The target is a tail fiber assembly protein from Enterobacteriaceae, possibly one domain of it, and the binder is a nanobody of 118 residues. Both chains are numbered sequentially from their first residue, so the nanobody's numbers follow no antibody scheme.

Target sequence: MKYYFLDGAFYIDGLNNHIPDNAIEISSDEYHRLFDGQANGKIISAGNDGHPVLQEPIGLTREEEVARGEQKKQSLIDSAMQSISVLQMKLLAGRMLTDAETTRLNAVLDYIDAVQVIDTSTAPDINWPDFPVV

Starting nanobody sequence: EVQLVESGGGLVQPGGSLRLSCAASGYTGSITFAGWYRQAPGKGREFVAAIDSFGYPNYADSVKGRFTISRDNSKNTVYLQMNSLRAEDTAVYYCAALARGKDFTAYWGQGTQVTVSS

In silico complex, binder last:
Amino acid sequence: MKYYFLDGAFYIDGLNNHIPDNAIEISSDEYHRLFDGQANGKIISAGNDGHPVLQEPIGLTREEEVARGEQKKQSLIDSAMQSISVLQMKLLAGRMLTDAETTRLNAVLDYIDAVQVIDTSTAPDINWPDFPVV
Amino acid sequence: EVQLVESGGGLVQPGGSLRLSCAASGYTGSITFAGWYRQAPGKGREFVAAIDSFGYPNYADSVKGRFTISRDNSKNTVYLQMNSLRAEDTAVYYCAALARGKDFTAYWGQGTQVTVSS
């Protein structure tokens, strides 16, 4: 497929009925790289020559970068706690866990502890721990 | 040792509201999960609601939309706001908490009576 870009908009030959005559052709690799960057929080903009480029979000203050880091921290903790809520309810009710369940519960709780102590003042340069695979 | 003390029970008319409190004392820094169970006369103990250390709640289907669990970490206290009370909510309500150590240990309060009666 051929991909095109004009003034912040993308067009795909074979899906779009009309592609502007002055749209710039971009490679498939470039198209996917740009959307990977957007998925990771970057902005796609038109460069000086009209080609699409990735930029960091322009105009973010240090406070805004720290707030984004805090939001991710909360999201990771919330998701991790949800993943073990049934195990904790079983224990609260006085039921026993299997060895595999106990291993997973401890691994997820340790992950949560590690995320909780992360210093977000280093945003956007934060190293998030990986969610455990157990 | 961890102690849990419930309060806020009482007699209320159908459709009324009550707020239960569970104050924890002793070693509470490792409480990972806390909640409420209830036991009506002649019945087994029934799960009502639970909340994790970050405030994420879980509810039994029978109380969803009527009860709200919350916690105040500065007071080391868990709350159960009970609205739109019905006769079938009549029970002794127990606070429970799960402490993490080398093993997980569940602690229980002595209970507080809730009676919904016309």

Everything here is computed: the complexes are predicted structures, and the rankings of designs come from scoring them, not from binding measurements.

In the starting model, the nanobody lies across helical parts of the target. The middle of the site is greasy, built from the target's M89, L91, L92 and L109, and the binder covers it with F33 from CDR1, framework residues Y37 and F47, and A96, L98 and F104 from CDR3. To one side, CDR2 reaches the target's I77 and M81 through F54, while D52 also touches M81. On another side the surface turns polar and acidic: the binder's R100 in CDR3 forms a salt bridge with the target's D110 and D113 and hydrogen-bonds to its N106. T32 in CDR1 adds a hydrogen bond to the target's Q88.

The first design carried the replacement R100N in CDR3, and it was a poorer predicted binder than the start. R100 had bonded to the target's N106, packed against L109 and paired with D110 and D113. With N100 the binder was no longer placed confidently, so no new contacts can be read. Asparagine is shorter and uncharged, so the lost attraction to the two acids probably contributed. The starting design remained the current lead.

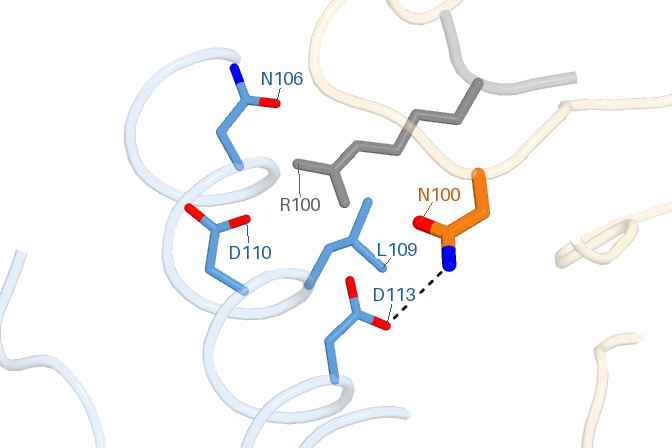
R100N in close-up, with the old side chain in gray, the new one in orange and the target's N106, L109, D110 and D113 in blue. Throughout, dashed lines are the polar contacts of just the one model drawn; the description keeps to bonds found in a majority of the models.

L98K, also in CDR3, underperformed the current lead in silico. L98 had rested on the target's Q88 and L91; the model gave no reliable placement for K98. A likely reason is that lysine brings a positive charge to a spot where leucine met a greasy neighbor. L98 stayed.

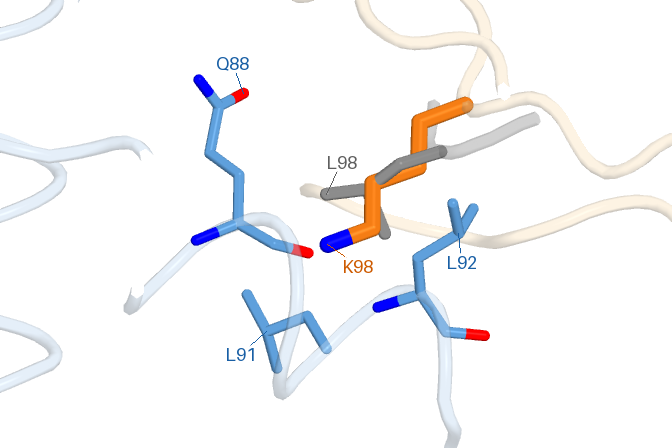
L98K laid onto the earlier design's pose, with the target's Q88, L91 and L92.

N58H, in CDR2, was a far better predicted binder than the current lead. The contacts don't explain it: N58 had packed against the target's M89, whereas H58 was modelled making only a slight contact with S85. The gain is large but its cause is open. H58 was carried forward, and this design became the current lead.

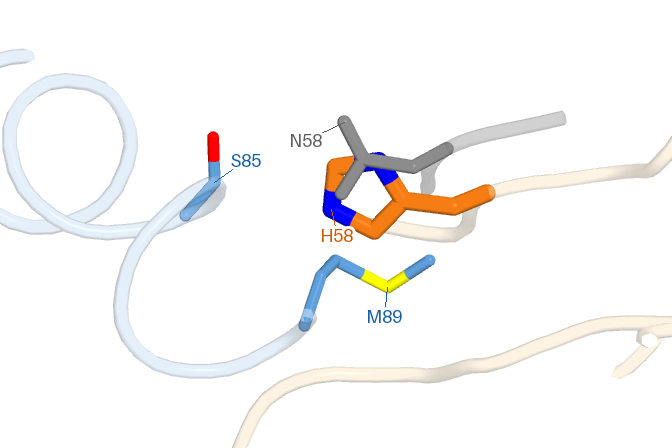
N58H in close-up, with the target's S85 and M89.

A96Q, in CDR3, fell far behind the current lead in silico. A96 is a small side chain against the target's L92, and with Q96 the predicted interface lost its definition. Glutamine is both bulkier and polar, which plausibly suits this greasy contact badly. A96 was kept.

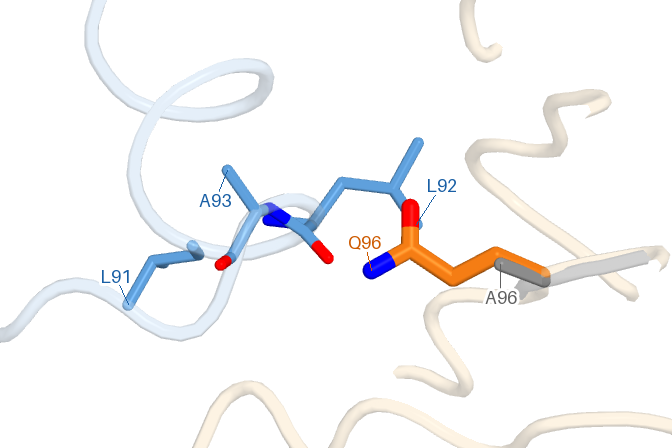
A96Q laid onto the earlier design's pose, with the target's L91, L92 and A93.

The next design combined A34F+G35N+A50T+L98Y, and was a far poorer predicted binder. In the current lead, A34 and G35 in CDR1 only brushed the target's L92, A50 in CDR2 lightly touched M89 and L92, and L98 packed on Q88 and L91. None of the four new residues had a trustworthy placement. Three of the changes enlarged small residues near the target, so crowding is a possible cause, but the four cannot be separated. None was carried forward.

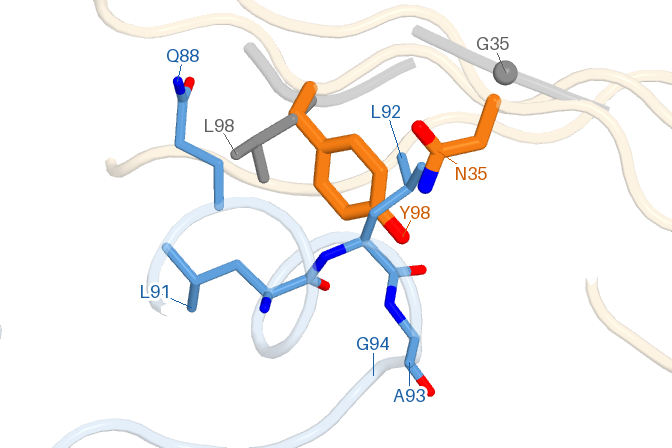
L98Y and G35N laid onto the earlier design's pose, with the target's Q88, L91, L92, A93 and G94.

K102E, in CDR3, came out level with the current lead as a predicted binder. Neither K102 nor E102 had a steady contact with the target, which fits the lack of effect even though the charge was reversed. The lead kept K102.

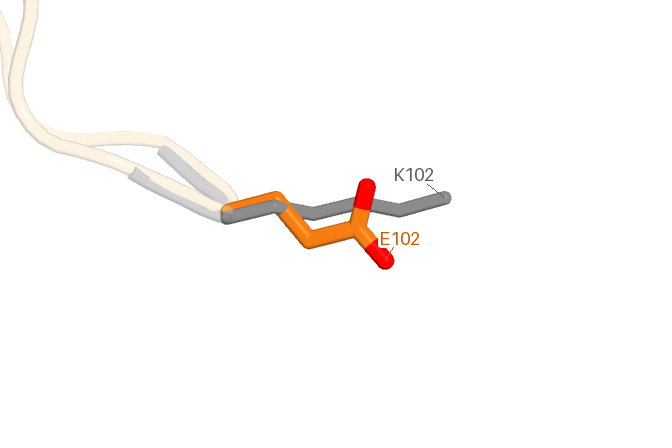
K102E in close-up, with no target residue close enough to be drawn.

D52I, in CDR2, was a far poorer predicted binder than the current lead. D52 had packed against the target's M81, and the model with I52 left the binding pose uncertain. Contacts alone don't account for this, since a greasy isoleucine might have been expected to suit a methionine. D52 stayed.

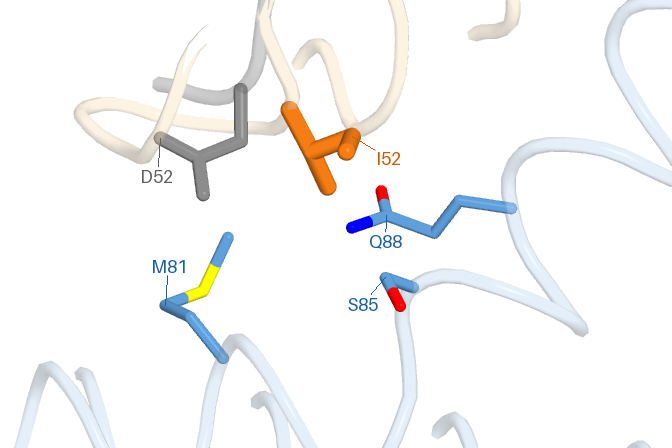
D52I laid onto the earlier design's pose, with the target's M81, S85 and Q88.

T32I+F33L+F54Y+H58N changed two residues in CDR1 and two in CDR2, the last returning position 58 to asparagine; the design underperformed the current lead in silico. I32 lost the hydrogen bond to the target's Q88, and L33 kept Q88 and L92 but not M89. Y54 gave up I77 and M81 while gaining a hydrogen bond to D113, and N58 bonded to S85. Y56, itself unchanged, also picked up contacts with Q74, I77 and D78. The new polar contacts evidently did not make up for whatever was lost, though no single replacement can be blamed. The lead was unchanged, with H58 in place.

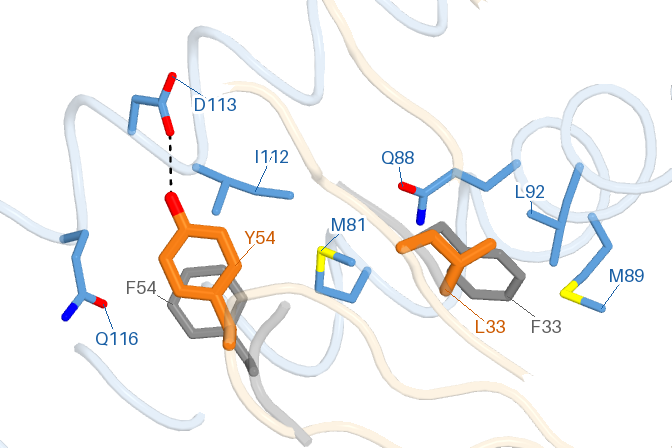
F54Y and F33L in close-up, with the target's M81, Q88, M89, L92, I112, D113 and Q116.

R100K, in CDR3, was a far poorer predicted binder than the current lead. R100 had bonded to the side chain and backbone of the target's N106, packed on N106 and L109, and paired with D110 and D113; K100 yielded no confident arrangement. Lysine keeps the positive charge, so charge alone seems not to be enough here; arginine's larger, multiply bonding end group may matter. R100 was retained.

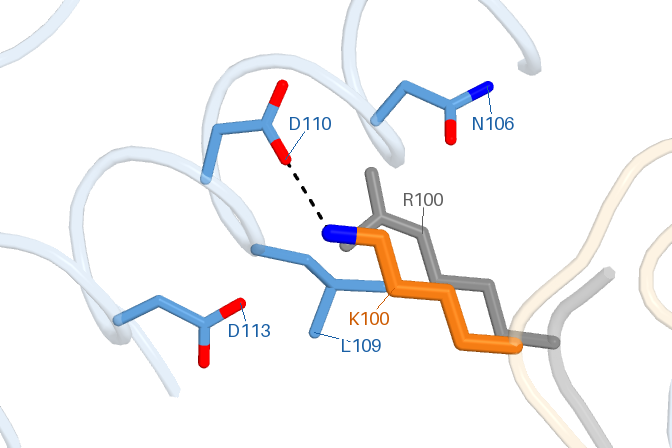
R100K in close-up, with the target's N106, L109, D110 and D113.

F33Q, in CDR1, did far worse in silico than the current lead. F33 had covered the target's Q88, M89 and L92, and the binder carrying Q33 could not be placed with confidence. Swapping a large aromatic for a polar side chain probably cost greasy contact with M89 and L92. F33 stayed.

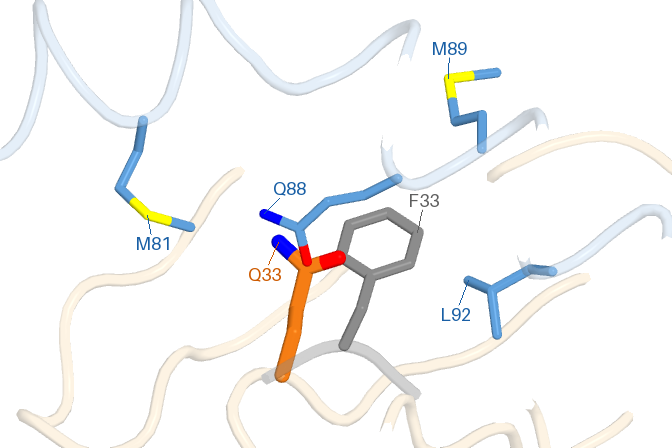
F33Q in close-up, with the target's M81, Q88, M89 and L92.

A106T, in CDR3, outperformed the current lead in silico. A106 had only grazed the target's L91 and L92; T106 packed on L92 and its side chain hydrogen-bonded to the backbone of L91. Threonine offers both a methyl and a hydroxyl group, which likely lets it do both jobs. T106 joined H58 in the new current lead.

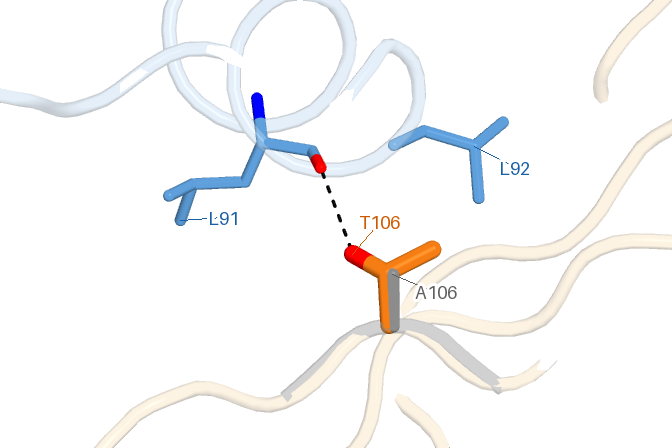
A106T in close-up, with the target's L91 and L92.

T32I alone, in CDR1, was a far poorer predicted binder than the current lead. T32 had bonded to the target's Q88 and packed on L109; I32 kept only L109. The whole pose also shifted: F33 lost M89, while Y37 exchanged its bond to the backbone of A93 for one to the backbone of L92. Isoleucine cannot replace the side-chain hydrogen bond, a probable part of the cost. T32 remained.

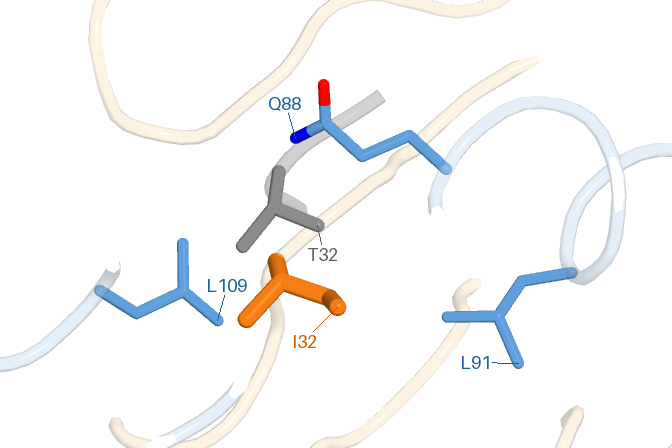
T32I in close-up, with the target's Q88, L91 and L109.

R100T, in CDR3, was again far poorer than the current lead as a predicted binder. R100's bonds to the target's N106, its packing on L109 and its salt bridge with D110 and D113 gave way to a model without a dependable pose. Threonine is short and uncharged, so it presumably cannot hold the acidic pair. R100 stayed.

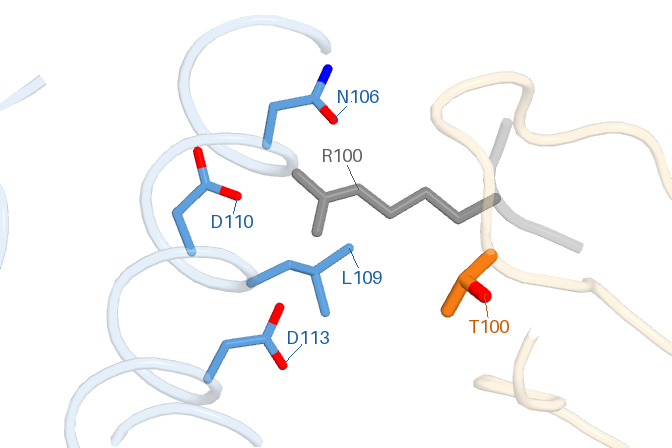
R100T laid onto the earlier design's pose, with the target's N106, L109, D110 and D113.

R100K was then made again, this time with T106 present, and it too trailed the current lead by a wide margin in silico. Here the pose could be read: K100 still bonded to the target's N106 and packed on L109, but the salt bridge with D110 and D113 was gone. That loss is the likeliest reason for the drop. The lead kept R100.

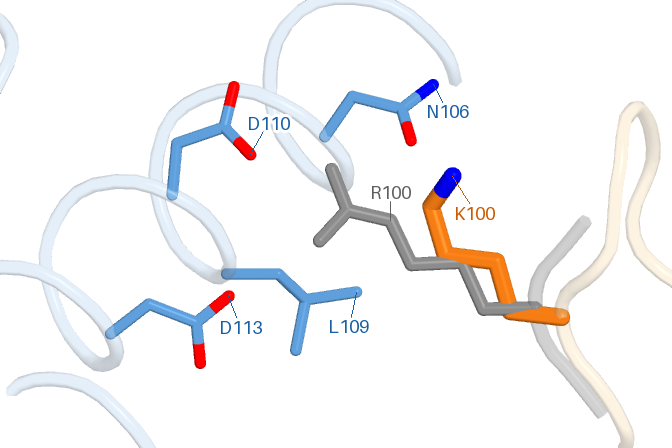
R100K in close-up in the T106 background, with the target's N106, L109, D110 and D113.

T32I+F33M+F54I+G101T, spanning all three CDRs, was a better predicted binder than the current lead. I32 lost the bond to the target's Q88, yet M33 held Q88, M89 and L92 as F33 had. I54 kept I77 and M81 while dropping I112 and Q116, and T101, like G101, had no steady contact. Unchanged A50 and H58 now packed on M89. Closer cover of that methionine may have helped, but the gain belongs to the set. All four replacements were carried forward.

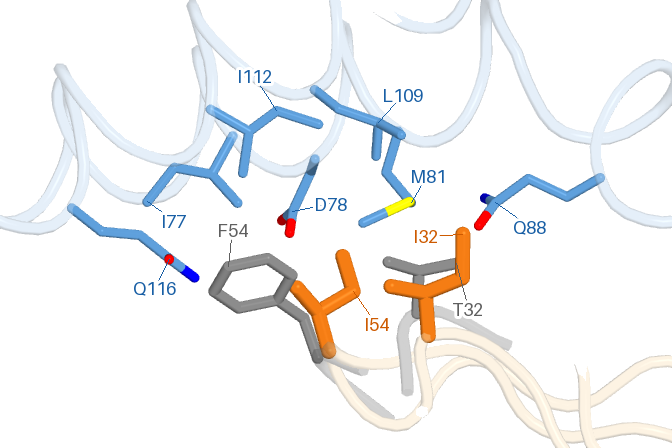
F54I and T32I in close-up, with the target's I77, D78, M81, Q88, L109, I112 and Q116.

That last design is the overall best, ranked far above the start and with a confidently predicted interface. It carries T32I, F33M, F54I, N58H, G101T and A106T.

Final nanobody sequence: EVQLVESGGGLVQPGGSLRLSCAASGYTGSIIMAGWYRQAPGKGREFVAAIDSIGYPHYADSVKGRFTISRDNSKNTVYLQMNSLRAEDTAVYYCAALARTKDFTTYWGQGTQVTVSS

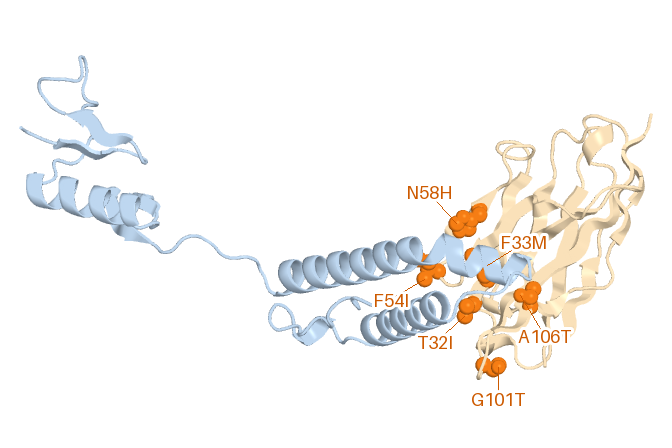
The whole final complex, with the target in pale blue, the binder in pale orange and the side chains that differ from the start as orange spheres.

The predictions favor a binder that covers the target's greasy helical patch and anchors firmly at its acidic edge. R100 is the clearest anchor: asparagine, threonine and lysine all lost ground there, so the position wants arginine, facing D110 and D113. Position 33 wants a large greasy side chain over M89 and L92; phenylalanine and methionine both appear in strong designs, while glutamine did badly. Position 96 favors small alanine, position 98 leucine rather than lysine, and position 106 threonine. D52 and H58 are worth keeping, though the contacts leave the reasons unclear. Isoleucine at 54 is promising against I77 and M81, but was only seen alongside other changes. Position 32 depends on its surroundings: isoleucine was costly alone yet present in the best design. What to avoid is polar or charged groups over the leucines without a partner, and any loss of the arginine's hold on the two aspartates.